Side-chain preferences of a minibinder against acylphosphatase

A phenylalanine on a loop of acylphosphatase lay at the centre of the site occupied by a 66-residue minibinder. All structures and effects on binding described here were computed rather than measured, and may be mistaken.

Target sequence: MSDRTRAHVYVTGRVQGVFFRATTRDTAREEGADGWVKNLDDGRVEAVFEGPSAVVEAMVEFCHEGSPQARVEDVEVTEEDPEGIEGFEIRR

Starting binder: MKLTEKEIKWYIKLFKRHFRRNGVKDYSKLTREIIAIIASEAADFDDLEFAEEILSQIAEQARENQ

The two are predicted to dock like this:
Amino acid sequence: MSDRTRAHVYVTGRVQGVFFRATTRDTAREEGADGWVKNLDDGRVEAVFEGPSAVVEAMVEFCHEGSPQARVEDVEVTEEDPEGIEGFEIRR
Amino acid sequence: MKLTEKEIKWYIKLFKRHFRRNGVKDYSKLTREIIAIIASEAADFDDLEFAEEILSQIAEQARENQ
Repeated sequence: MSDRTRAHVYVTGRVQGVFFRATTRDTAREEGADGWVKNLDDGRVEAVFEGPSAVVEAMVEFCHEGSPQARVEDVEVTEEDPEGIEGFEIRR
Repeated sequence: MKLTEKEIKWYIKLFKRHFRRNGVKDYSKLTREIIAIIASEAADFDDLEFAEEILSQIAEQARENQ
């Protein structure tokens, strides 16, 4: 319980239509992060990462890079109380 | 869009599970049908065309390296 964290993330830039969400999902599953990622209508990507603090930190660090064609301009991170999400999926 | 050689290598790693699942060992033999299947497995609707283009360039590079 005390070692599980949750980060709520908004990514701004050229981040849609460049395989960002799929790369995030695959990276999260390899790292062992739970949560989700989705495209927002305003052009941003929204994500939630839950898990051990080191895993969540790795996923936040990943968001600054994204996929090869992504151009990340900003990553906004807010810490939240864990909700117990299991698995990582792309949401619509 | 034209991918660099480094980007193609990166995407080959990303698609590796999908290649294995579909019995793809020789990327020069990726047909349009197999590309569509793998793209649908790897990408949602918004990225489908991008995934197909990536897979097409992987196949093209492999054919050029024959």

In the starting model, the target's Phe19 was surrounded by binder residues Leu14, Phe15, Ala43, Asp47, Phe50 and Ala51. Asp44, Asp46 and Asp47, in a binder loop, formed salt bridges with target Arg21. From the binder's first helix, Glu7, Trp10 and Tyr11 together covered target Thr23, Pro68 and Gln69.

1. Mutating the binder's aspartate 47 to valine made predicted affinity much lower. The aspartate had rested against target Phe19 and paired with Arg21, whereas the valine candidate could not be placed reliably. Loss of the charge was a plausible cause, and the starting design remained the running best.

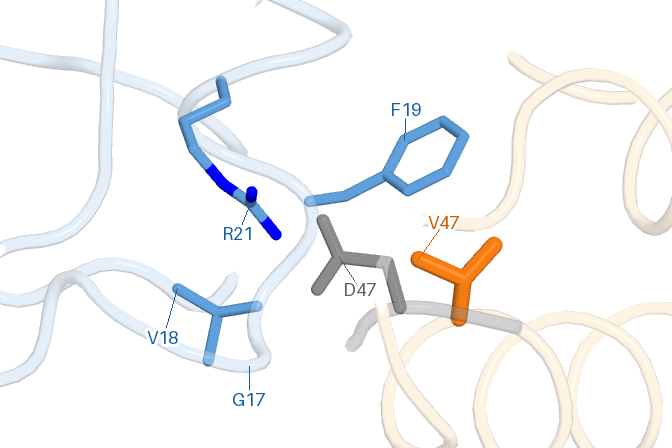
Aspartate 47 (gray) to valine (orange), overlaid on the earlier pose, with target Gly17, Val18, Phe19 and Arg21 in blue. Each close-up shows one of several predicted models, with close polar atoms joined by dashes; some don't hold up in repeat predictions, and the text doesn't count them.

2. With aspartate 47 changed to glutamate, the candidate was predicted to bind better and became the running best. Glu47 kept both earlier interactions, reached target Gly17 and hydrogen-bonded to the backbone of Val18 and Phe19, probably owing to its extra methylene. Elsewhere, binder Lys13 paired with target Glu30, and binder Arg17 approached the like-charged target Arg25. Binder Leu14 lost its packing, and Ala42 its backbone hydrogen bond to that arginine.

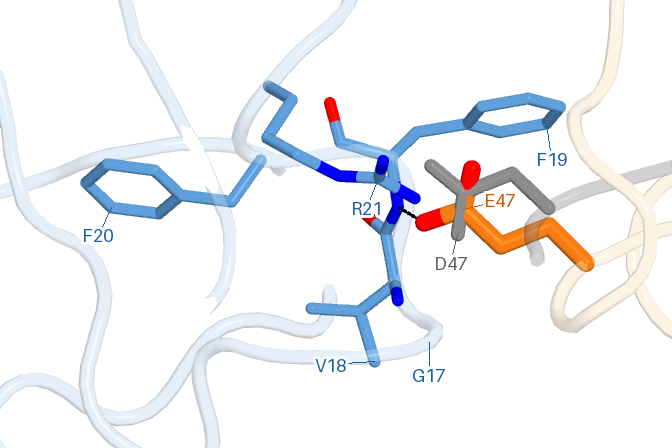
Aspartate 47 to glutamate, beside target Gly17 through Arg21.

3. Leucine 3 to isoleucine, together with aspartate 44 to tryptophan, was predicted to be strongly deleterious. Leu3 had only grazed target Gln69, while Asp44 had formed salt bridges with target Arg21 and Arg92. Tryptophan cannot supply that charge, but no dependable complex emerged, and the two effects could not be separated.

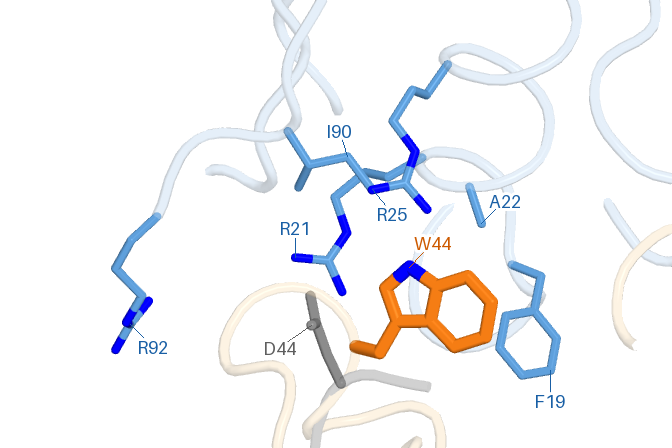
Aspartate 44 to tryptophan, near target Arg21, Arg25 and Arg92.

4. Alanine 42 to methionine, in the second helix, left predicted affinity about the same. Methionine packed against target Phe19, which alanine had scarcely reached. Binder Leu14 regained contact with that ring, and binder Arg17 moved away from target Arg25. These changes brought no evident advantage, and the mutation was not retained.

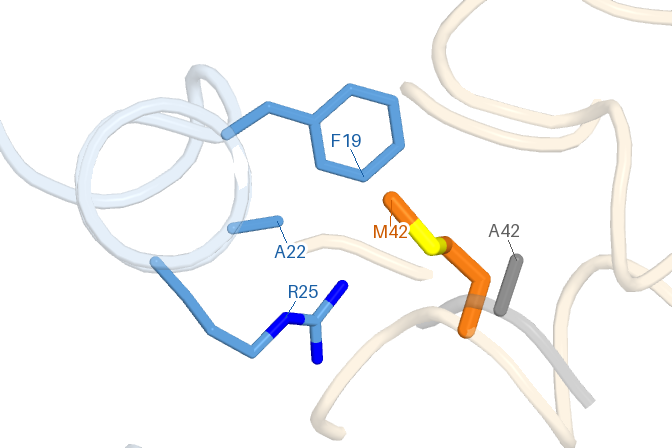
Alanine 42 to methionine, with target Phe19, Ala22 and Arg25.

5. The candidate changing phenylalanine 50 to aspartate was predicted to bind much worse. From the third helix, the ring had covered target Val18, Phe19 and Gln69. The new model had no convincing placement, presumably because a carboxylate is costly to bury against a largely nonpolar patch.

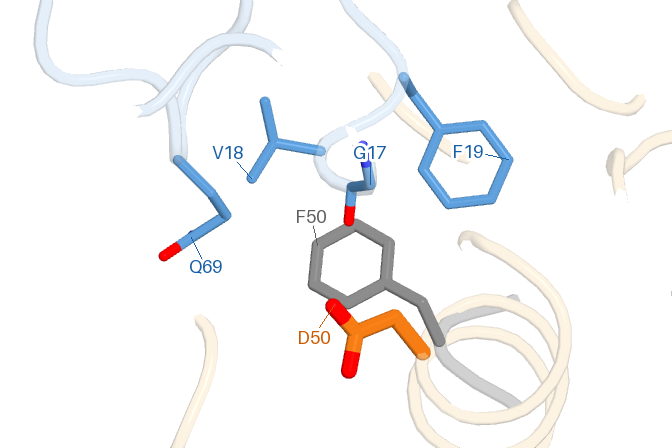
Phenylalanine 50 to aspartate, with target Val18, Phe19 and Gln69.

6. Predicted affinity was far lower after mutation of glutamate 47 to histidine. Glutamate had engaged both the target's loop backbone and Arg21, a dual role that a mostly neutral ring was unlikely to fill. How this candidate would sit on the target remained uncertain.

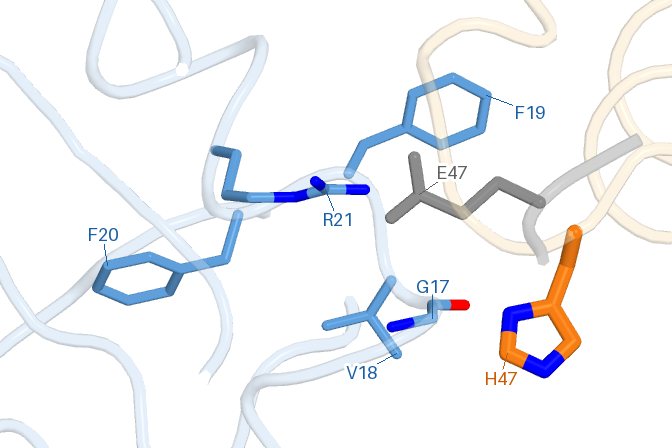
Glutamate 47 to histidine, beside target Gly17 through Arg21.

7. Combining alanine 42 to leucine with alanine 43 to phenylalanine was predicted to be highly deleterious. Ala43 had lain against target Phe19, with Ala42 at the fringe. Crowding may explain the lack of a well-defined complex, although neither mutation was tested alone.

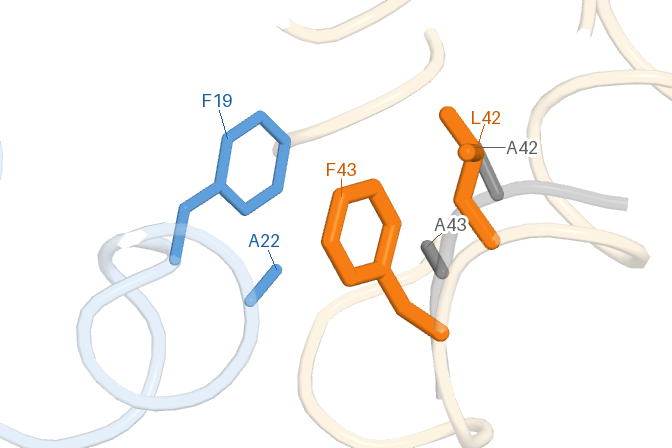
Alanine 42 to leucine and alanine 43 to phenylalanine, with target Phe19 and Ala22.

8. Isoleucine 54 to phenylalanine, in the third helix, gave much lower predicted affinity. Ile54 had contacted target Phe19, and a larger, rigid ring may not have fitted there. No reliable arrangement was available to confirm this.

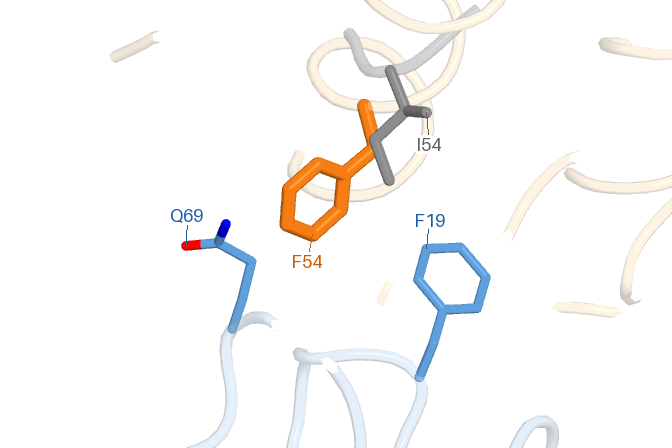
Isoleucine 54 to phenylalanine, with target Phe19 and Gln69.

9. When glutamate 7 was mutated to arginine, the binder was predicted to bind far worse. Glu7 had leaned on target Pro68 and hydrogen-bonded to Gln69. Arginine is longer and replaces a hydrogen-bond acceptor with donors, which perhaps accounted for the poorly defined complex.

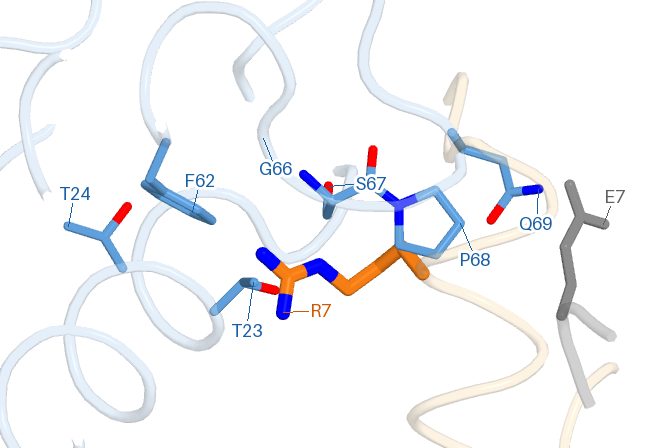
Glutamate 7 to arginine, overlaid on the earlier pose, near target Thr23, Pro68 and Gln69.

10. Glutamate 7 to isoleucine was predicted to be strongly deleterious. Although isoleucine could in principle pack against target Pro68, its side chain cannot hydrogen-bond to Gln69. The candidate found no trustworthy orientation, suggesting that the polar contact mattered.

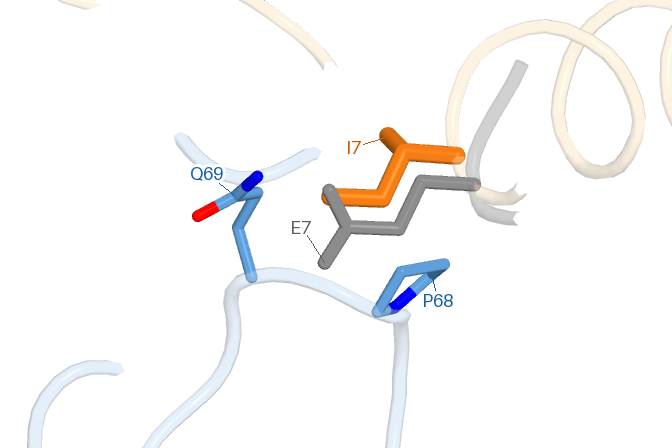
Glutamate 7 to isoleucine, with target Pro68 and Gln69.

11. Pairing leucine 14 to valine with alanine 42 to methionine lowered predicted affinity sharply. Leu14 had only skimmed target Thr23 and Asp26, as Ala42 had target Phe19, and the new complex was uncertain. Since Met42 alone had been neutral, the likely cause was valine, which is shorter and less suited to helices, or its combination with methionine.

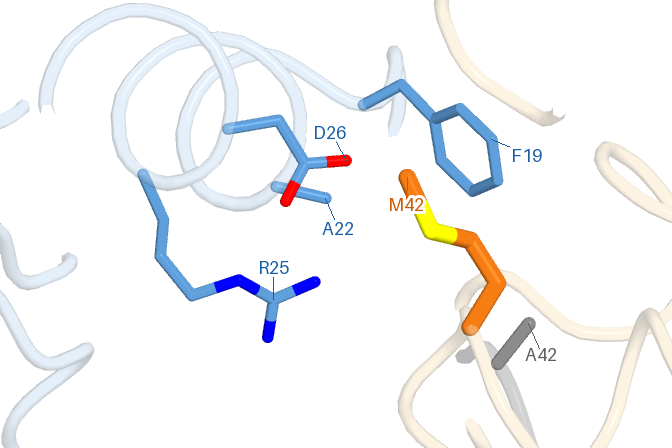
Alanine 42 to methionine, with target Phe19, Ala22, Arg25 and Asp26.

12. The candidate carrying leucine 14 to phenylalanine was predicted to bind much better and became the running best. Where leucine had made marginal contact, the ring reached from the first helix to target Phe19 and Ala22. Binder Arg17 also left the vicinity of target Arg25. These changes apparently outweighed the loss of salt bridges from binder Lys13 and Asp44 to target Glu30 and Arg92, respectively.

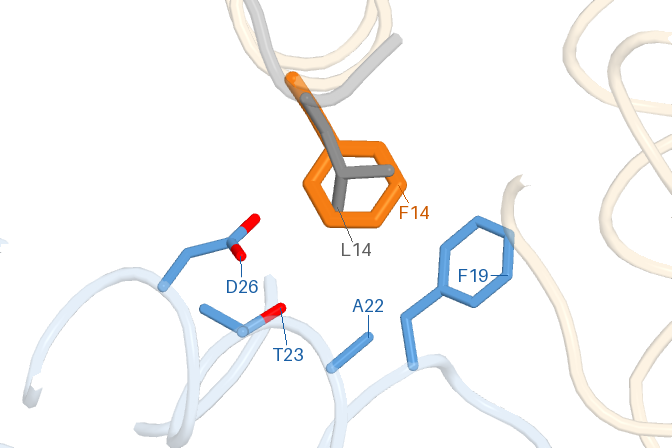
Leucine 14 to phenylalanine, with target Phe19, Ala22, Thr23 and Asp26.

13. With alanine 42 to methionine and phenylalanine 50 to leucine, predicted affinity was higher, and both mutations were carried forward. Met42 met target Phe19, where alanine had lacked steady contact, while Leu50 kept target Val18 and Phe19 but released Gln69. Binder Phe15 and Ala43 withdrew from Phe19, binder Asp46 lost a hydrogen bond to target Asn39, and binder Arg17 again neared target Arg25. Repacking around Phe19 may have supplied the gain, but neither mutation was isolated in this background.

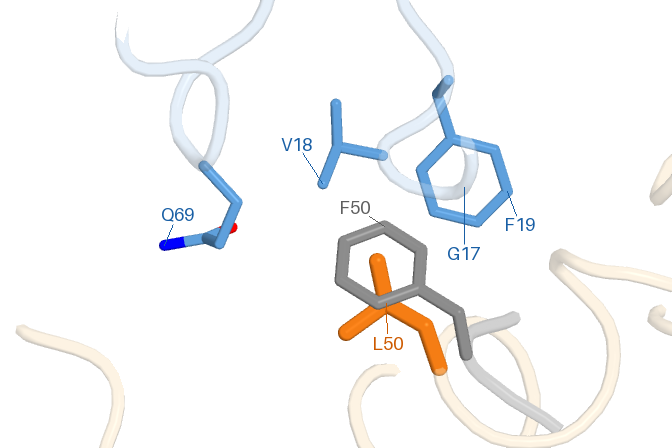
Phenylalanine 50 to leucine, with target Val18, Phe19 and Gln69.

14. Glutamate 47 to glutamine produced far lower predicted affinity. Glutamine still touched target Gly17 and Phe19, but lacked the salt bridge to Arg21 and the hydrogen bond to the Phe19 backbone. Because the two side chains are similar in size, the comparison pointed to the carboxylate itself.

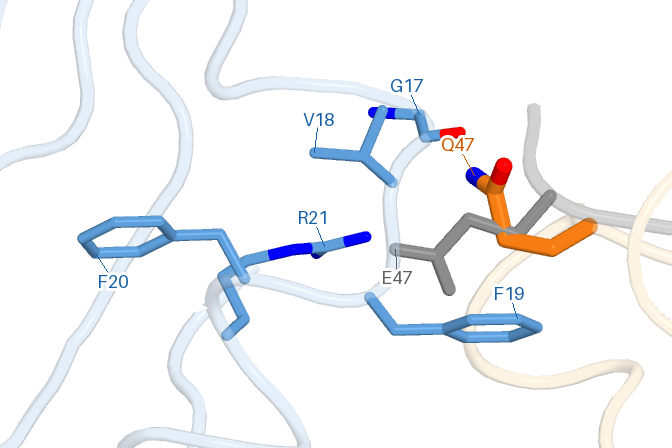
Glutamate 47 to glutamine, beside target Gly17 through Arg21.

15. After mutation of glutamate 7 to histidine, the candidate was predicted to bind much worse. Histidine lay against target Pro68 without the hydrogen bond to Gln69. A new salt bridge from binder Arg17 to target Glu30, relief from the nearby Arg25, and a hydrogen bond from binder His18 to target Asp26 apparently did not compensate.

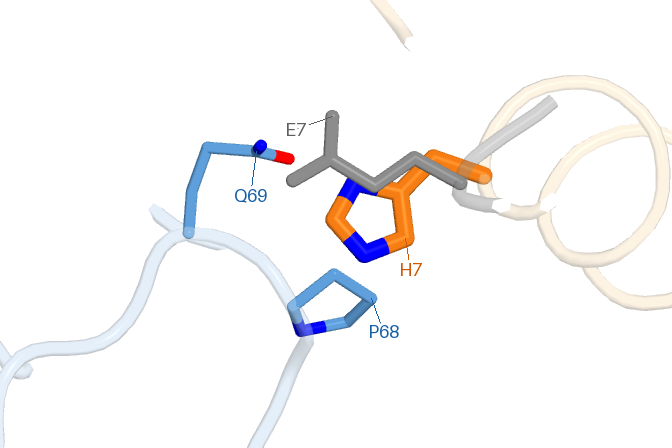
Glutamate 7 to histidine, with target Pro68 and Gln69.

16. Leucine 3 to isoleucine alone was predicted to be severely deleterious. This loop residue had only brushed target Gln69, so its contacts did not explain why the binder could no longer be positioned with confidence. The result also cautioned against blaming Trp44 alone for the third candidate.

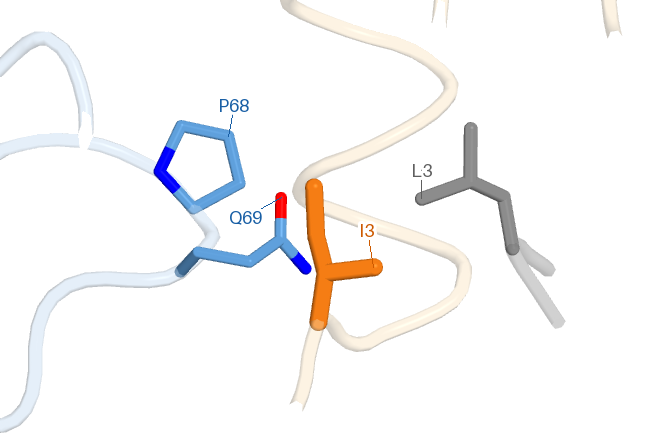
Leucine 3 to isoleucine, overlaid on the earlier pose, with target Pro68 and Gln69.

The best design overall was candidate 13, carrying Phe14, Met42, Glu47 and Leu50. Its interface was modelled with confidence, and it was predicted to bind much better than the start.

Final binder: MKLTEKEIKWYIKFFKRHFRRNGVKDYSKLTREIIAIIASEMADFDELELAEEILSQIAEQARENQ

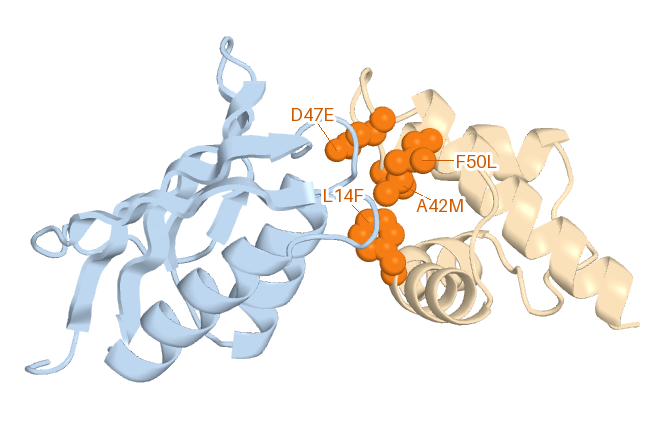
The final complex, with the target pale blue, the binder pale orange and side chains that differ from the start as orange spheres.

The predictions favored a fitted nonpolar enclosure for target Phe19, built from binder Tyr11, Phe14, Met42, Leu50, Ala51 and Ile54, with the aromatic ring at 14 giving the largest single gain. They also favored acidic binder residues at 44, 46 and 47 around target Arg21, particularly a glutamate at 47 long enough to reach the target backbone. At the edge of the site, binder Trp10 covered target Thr23 and Pro68, and binder Glu7, hydrogen-bonded to target Gln69, was preferred to every replacement tried. In the binder, the predictions disfavored removing the carboxylate at 7 or 47, aspartate at 50, phenylalanine at 54 and isoleucine at 3. Less certainly, because they arose only in paired mutations, they also argued against valine at 14, tryptophan at 44 and added bulk at both 42 and 43.